Mutating a nanobody against a plant Trm112p-like protein

Target, a Trm112p-like protein from Mesangiospermae (possibly one domain): MRLFTHNMLSSNIKGVSNGFPLRIEVEQVLEKQVDFNPDFVKNLFPKLEWKALVDGARTLGYAELPEEADSSMLESEEFLRKVHHALLELHLEEGALTCPETGRKFPVTKGIPNMLLHEDEV

Starting nanobody: QVQLQESGGGLVQPGGSLRLSCAASGDFSNNYVAGWYRQAPGHQRELVAVKINAVSEKYTESVKGRFTISRDNARKMVYLQMNSLKPEDTAVYYCNAIIVGFIRGEEYFYDYWGQGTQVTVSS

Predicted structure:
């Protein structure tokens, strides 16, 4: 699971008012190179929850994102490459995602989170 | 397959209000980012508003305090309430949704767009 996906995932458990961000528990992280696409990063940037991306990247072992960011920074190729790396090149391969309100764990196996809810949880 | 259909556009006088609706059809989870974009003649398409999650939303500077994005996950609806409309708000407004998921062990990213609805602010 990559961080662009994590940034869009929420816990949809019945009665949860804010299931975002999911807490990341790491057992294995892989890095996989992806061809740099600055237009993708520029277009996605306004749709990101920035703090969740920074915290998620640190949890996956990447601490080079600034704590705060704004659209003026999109003029920097260095910034775009850092965001690209965090969004697309870091993979949670083994671990879990945890609902911040309920503590419900969703296991991540071979890079795939199991987000399946039981009927009584919806 | 997800499809987005906008409604609620039209002709309105300056200072008036409109509510745009975007109906989503197809099966998809509540894990998505929804947004409204607009394109005026001779201009590039620009972001107007984005609803990132239940509590997080962003607006372009020129619409802050006048426009409100919301979504109703139970009805699969995204709304844009537009108040205090100005002639410079005249554009085609597009609904957008980004949906993420996994197929055959691979992450995917789907970027869905509606066909647009015309908003004209003119005396």
């Amino acid at each position: 699971m990559r961080l662009f996906t994590h940034n869009m995932l929420s816990s949809n458990i019945k009665g949860v008012s804010n299931g975002f961000p999911l807490r990341i528990e790491v057992e294995q992280v892989l890095e996989k190179q992806v061809d740099f696409n600055p237009d993708f990063v520029k277009n996605l940037f306004p749709k990101l929850e920035w703090k969740a991306l920074v915290d998620g990247a640190r949890t996956l072992g990447y601490a080079e994102l600034p704590e705060e960011a704004d659209s003026s920074m999109l003029e920097s190729e260095e910034f775009l490459r850092k965001v690209h790396h965090a969004l697309l090149e870091l993979h949670l391969e083994e671990g879990a995602l945890t609902c911040p309100e309920t503590g419900r764990k969703f296991p991540v196996t071979k890079g795939i989170p199991n987000m399946l809810l039981h009927e009584d949880e919806v | 397959q997800v499809q987005l259909q906008e409604s609620g556009g039209g002709l309105v006088q300056p200072g008036g209000s409109l509510r745009l609706s975007c109906a989503a059809s197809g099966d998809f989870s509540n894990n998505y980012v929804a947004g409204w974009y607009r394109q005026a003649p001779g201009h590039q398409r620009e972001l107007v508003a984005v609803k990132i999650n239940a509590v997080s939303e962003k607006y372009t500077e020129s619409v802050k305090g006048r426009f409100t994005i919301s979504r109703d996950n139970a009805r699969k609806m995204v709304y844009l309430q537009m108040n205090s409309l100005k002639p410079e708000d005249t554009a085609v407004y597009y609904c957008n949704a980004i949906i993420v998921g996994f197929i055959r062990g691979e992450e995917y990213f789907y970027d869905y767009w509606g066909q647009g609805t015309q908003v004209t602010v003119s005396s």

The target site combined helical residues, including Phe4, Thr5 and Met8, with loops around Arg2, Leu9 to Phe20, Pro46 to Glu49, and Ile112. Numbering is sequential along each chain, without an antibody scheme. All structures and binding changes were computed, not measured. The parent sequence means the best design at each point.

Trial 1. For the CDR3 variant Ile98 to Val, predicted affinity was higher than for the starting nanobody. The smaller valine still sat against target Met8 and Lys47, while binder Glu107 picked up target Phe4. These contacts did little to explain the gain. Val98 was carried forward.

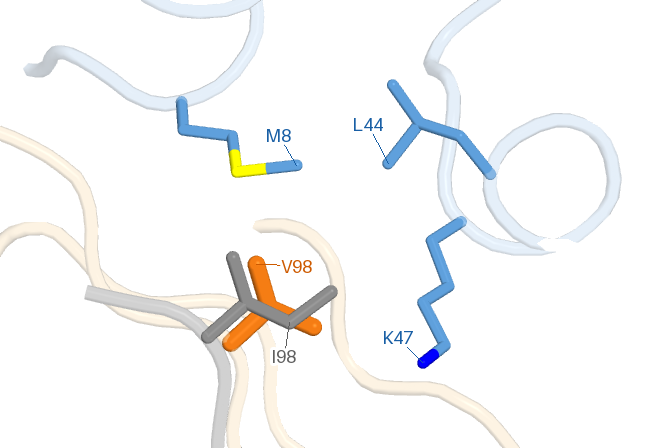
Ile98 to Val near target Met8, Leu44 and Lys47, with the old side chain gray, the new one orange and the target blue. Throughout, dashed lines are the polar contacts of just the one model drawn; the text counts only contacts that most of the models share.

Trial 2. Introduced together, Val55 to Leu (CDR2) and Val98 to Gln compromised predicted affinity. Leucine added target Ser17 to the existing Asn18 contact, but glutamine lost target Met8, and binder Asn96 lost its hydrogen bond to target Lys47. A polar amide may have suited that greasy spot poorly. Neither mutation was kept.

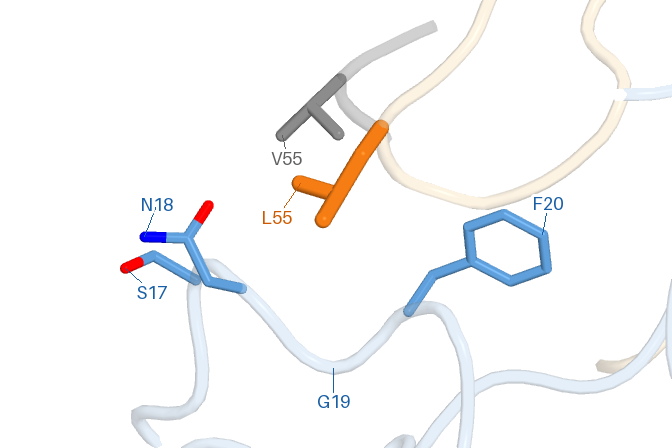
Val55 to Leu beside target Ser17, Asn18, Gly19 and Phe20.

Trial 3. The variant with Asn30 to Arg (CDR1) and Asn53 to Ser (CDR2) was predicted to bind less strongly than the parent sequence. Arginine settled against target Asn12, previously only grazed, and serine retained target Phe20. Nothing there accounted for the drop, and both were discarded.

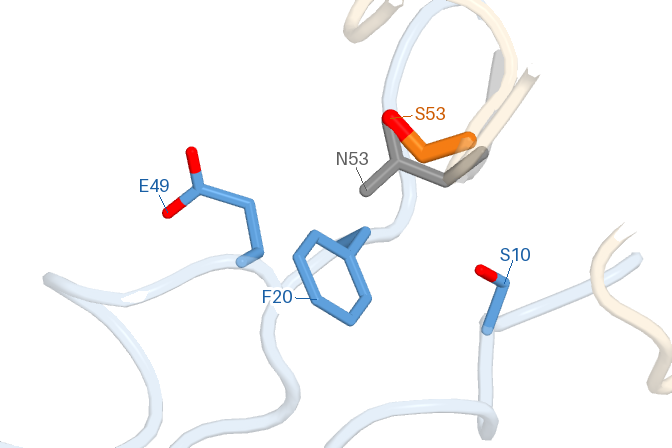
Asn53 to Ser near target Ser10, Phe20 and Glu49.

Trial 4. With Val100 to Trp and Phe102 to Ile in CDR3, computed affinity was far lower. Tryptophan traded target Thr5 for Leu9, while isoleucine kept target Pro113 but lost Met1, Thr5 and Ile112. Binder Val33 and Val50 also left target Lys47, suggesting that the reshaped loop disturbed the wider fit. The parent sequence stayed.

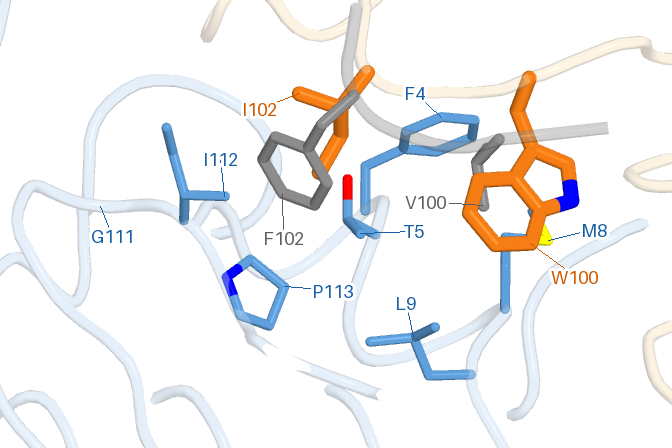
Val100 to Trp and Phe102 to Ile among target Thr5, Met8, Leu9, Ile112 and Pro113.

Trial 5. Putting Asn31 to Trp and Val33 to Gly into CDR1 severely compromised predicted affinity. Asparagine had rested on target Leu9, whereas tryptophan found no stable partner. Glycine, lacking a side chain, gave up most of valine's contact with target Met8 and Lys47. Either loss could have mattered, and both mutations were dropped.

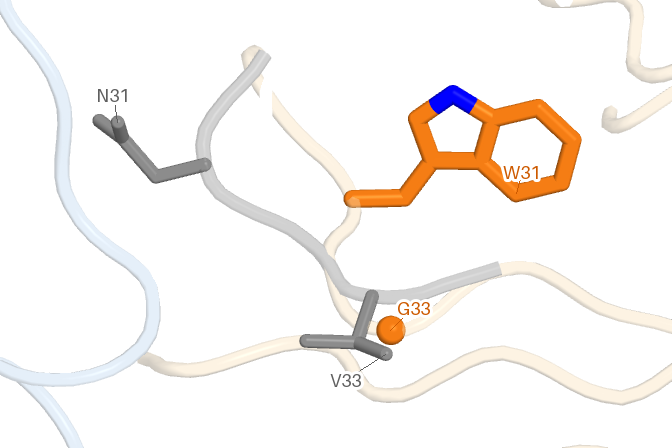
Asn31 to Trp and Val33 to Gly, with the old binder overlaid on the new pose and no target residue near enough to draw.

Trial 6. The Val55 to Tyr variant seemed, in the model, to bind about as strongly as the parent sequence. Where valine had met only target Asn18, the ring covered Ser17 through Phe20, and the residue hydrogen-bonded to the Gly19 backbone. More contact brought no clear benefit, so valine remained.

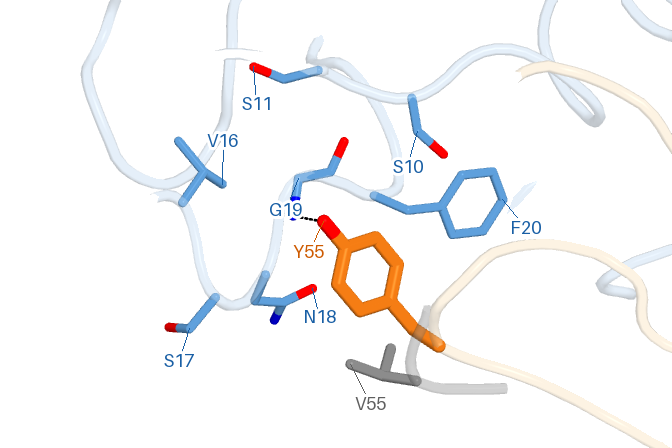
Val55 to Tyr beside target Ser10, Ser11 and Val16 through Phe20.

Trial 7. For Ile52 to Val with Lys58 to Arg, both in CDR2, predicted affinity was lower. Arginine kept lysine's hydrogen bond to the target Leu48 backbone, added one to the Pro46 backbone and formed a salt bridge with Glu49. Valine, however, lost target Lys47. Exposed polar bonds compete with water and perhaps could not repay the lost packing. Neither was retained.

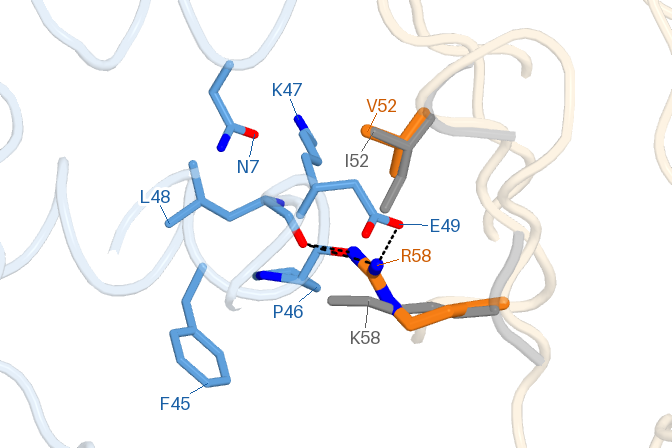
Ile52 to Val and Lys58 to Arg near target Pro46, Lys47, Leu48 and Glu49.

Trial 8. Introduced together, Val55 to Tyr and Phe102 to Tyr improved predicted affinity. Tyr55 now also reached target Ser10 and hydrogen-bonded to the backbones of Ser11, Val16 and Gly19. Tyr102 held target Ile112 and Pro113 but released Met1 and Thr5, and binder Asn53 gained a hydrogen bond to the target Asn7 backbone. Since Tyr55 alone had been neutral, the gain presumably required Tyr102 or the pairing. Both entered the parent sequence.

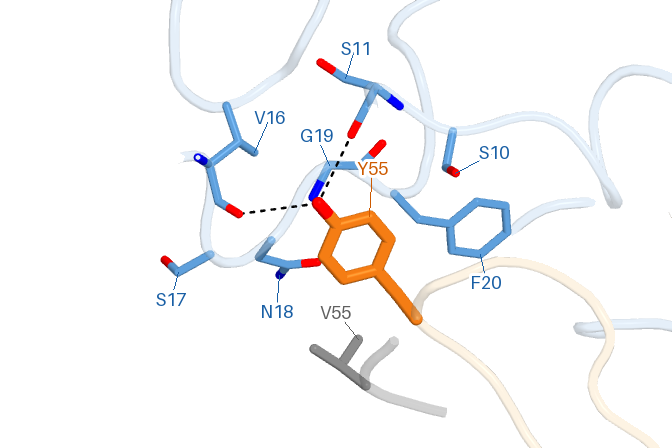
Val55 to Tyr with target Ser10, Ser11 and Val16 through Phe20.

Trial 9. The CDR1 variant Tyr32 to Met was expected to bind about as strongly as the parent sequence. Both side chains merely brushed target Met8, consistent with a peripheral position, although binder Tyr102 lost target Pro113. Tyr32 stayed.

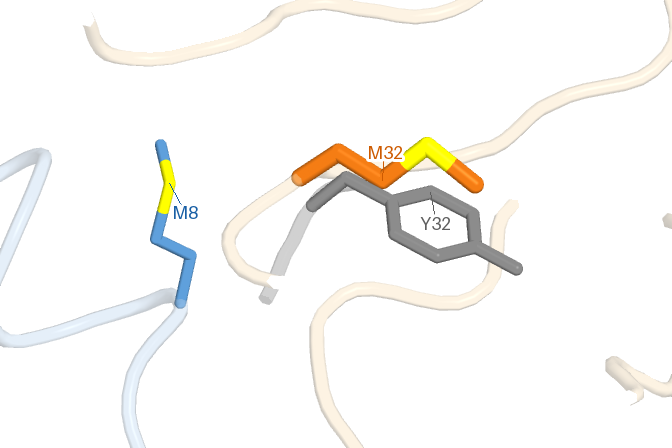
Tyr32 to Met beside target Met8.

Trial 10. With Tyr55 to Asp and Glu107 to Asn (CDR3), predicted affinity was much lower. Aspartate hydrogen-bonded to target Ser10 and the Gly19 and Phe20 backbones, but covered less of the loop. Glu107 had made a salt bridge with target Arg2 and hydrogen bonds to its backbone and Thr5; the shorter, neutral asparagine hardly reached Arg2. Both losses plausibly contributed, and the pair was rejected.

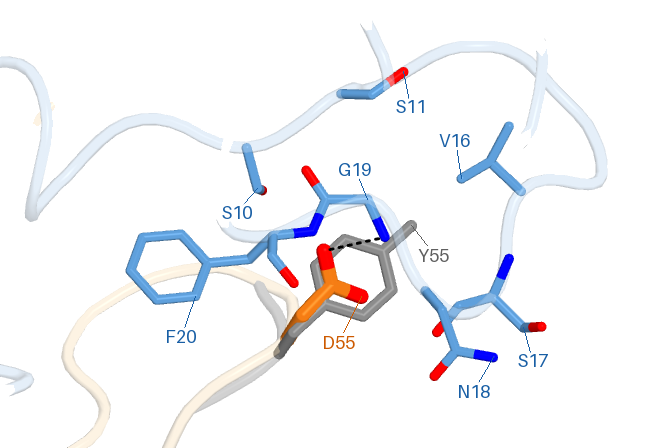
Tyr55 to Asp near target Ser10, Gly19 and Phe20.

Trial 11. Combining Tyr32 to Leu with Tyr102 to Thr compromised modelled affinity. Leucine, like tyrosine, only skimmed target Met8. Threonine kept target Ile112 but lost Pro113, and binder Val33 left target Phe4. Given the earlier tolerance at position 32, removing the ring at 102 was the likelier cause. Neither was adopted.

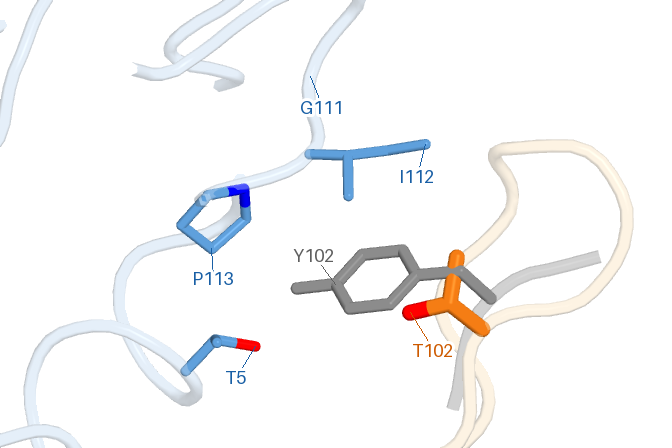
Tyr102 to Thr near target Thr5, Ile112 and Pro113.

Trial 12. The variant carrying Asn53 to Tyr and Gly105 to Ile (CDR3) was predicted to bind far less strongly. Tyrosine preserved packing against target Met8 and Phe20 but lost asparagine's hydrogen bond to the Asn7 backbone. Isoleucine made firmer contact with target Ile112, though replacing a flexible glycine may have strained the loop. The parent sequence stood.

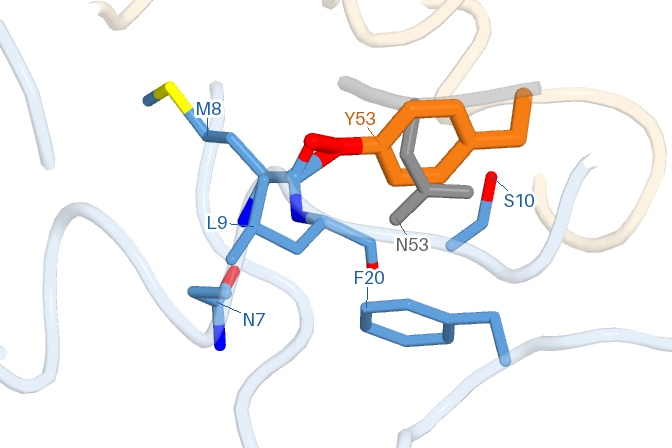
Ala-free view aside, Asn53 to Tyr is shown near target Asn7, Met8 and Phe20.

Trial 13. For Ala54 to Ile with Tyr55 to Thr in CDR2, computed affinity was far lower. Position 54 remained marginal, shifting from target Ser10 and Asn12 toward Val16 and Gly19. Threonine only grazed target Ser17 and Asn18, losing tyrosine's broad packing and hydrogen bonds, probably for lack of reach. Both were discarded.

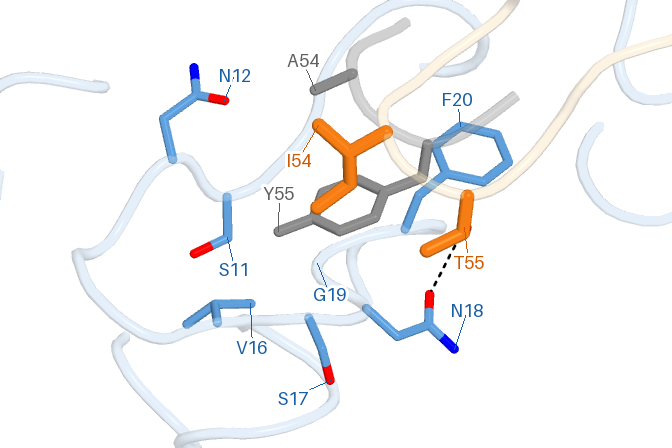
Ala54 to Ile and Tyr55 to Thr beside target Asn12 and Val16 through Phe20.

Trial 14. Introduced together, Asn31 to Thr and Val100 to Leu improved predicted affinity. Threonine kept target Leu9 and added Met8, perhaps helped by its methyl group. Leucine touched target Thr5 and Met8 more lightly than valine had, while binder Glu107 gained packing against target Met1 and Arg2. Neither mutation could be credited separately, and both were carried forward.

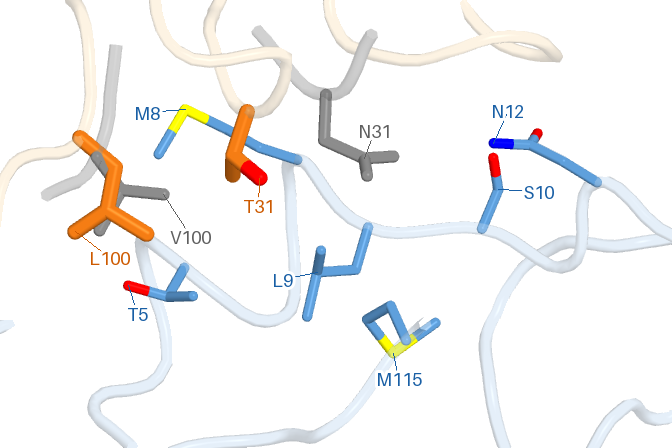
Asn31 to Thr and Val100 to Leu near target Thr5, Met8 and Leu9.

Trial 15. The variant with Tyr55 to Trp and Phe109 to Tyr (CDR3) appeared, by prediction, to bind about as strongly as the parent sequence. Tryptophan covered target Val16 through Phe20 and kept the Ser11 backbone hydrogen bond, but lost those to Val16 and Gly19. Tyr109 retained target Phe4, Met8 and Leu88, reached Arg2 and hydrogen-bonded to Thr5. Gains and losses may have cancelled, and neither was kept.

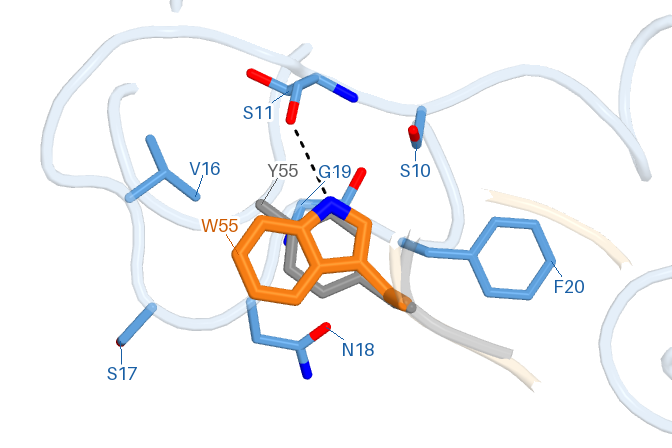
Tyr55 to Trp beside target Ser11 and Val16 through Phe20.

The best design came from trial 14 and carried Asn31 to Thr, Val55 to Tyr, Ile98 to Val, Val100 to Leu and Phe102 to Tyr. It was predicted to bind far better than the start, with a confidently modelled interface.

Final nanobody: QVQLQESGGGLVQPGGSLRLSCAASGDFSNTYVAGWYRQAPGHQRELVAVKINAYSEKYTESVKGRFTISRDNARKMVYLQMNSLKPEDTAVYYCNAVILGYIRGEEYFYDYWGQGTQVTVSS

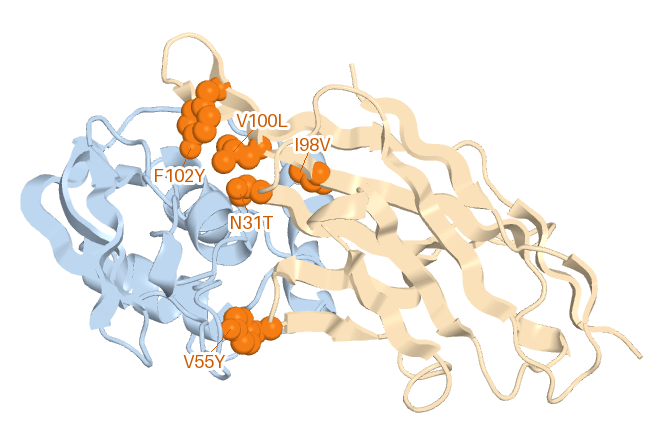
The final complex, with the target pale blue, the binder pale orange and the mutated side chains as orange spheres.

Overall, the predictions favored hydrophobic cover for target Phe4, Met8 and Lys47, shared among binder Val33, Ile52, Val98 and an aromatic at 109, with modestly sized residues at 31 and 100. They also favored a large hydrogen-bonding aromatic at 55 across the target's Ser10 to Phe20 loop, and tyrosine at 102 against target Ile112. Polar anchors paired binder Glu107 with target Arg2 and Thr5, Asn53 with the Asn7 backbone, Asn96 with Lys47, and Ser56 with Glu49.

The substitutions to avoid, with the caveat that all were tested in pairs, were tryptophan at 31 or 100, glycine at 33, glutamine at 98, ring removal at 55 or 102, and replacement of Asn53 or Glu107. Extra contacts alone did not reliably raise predicted affinity.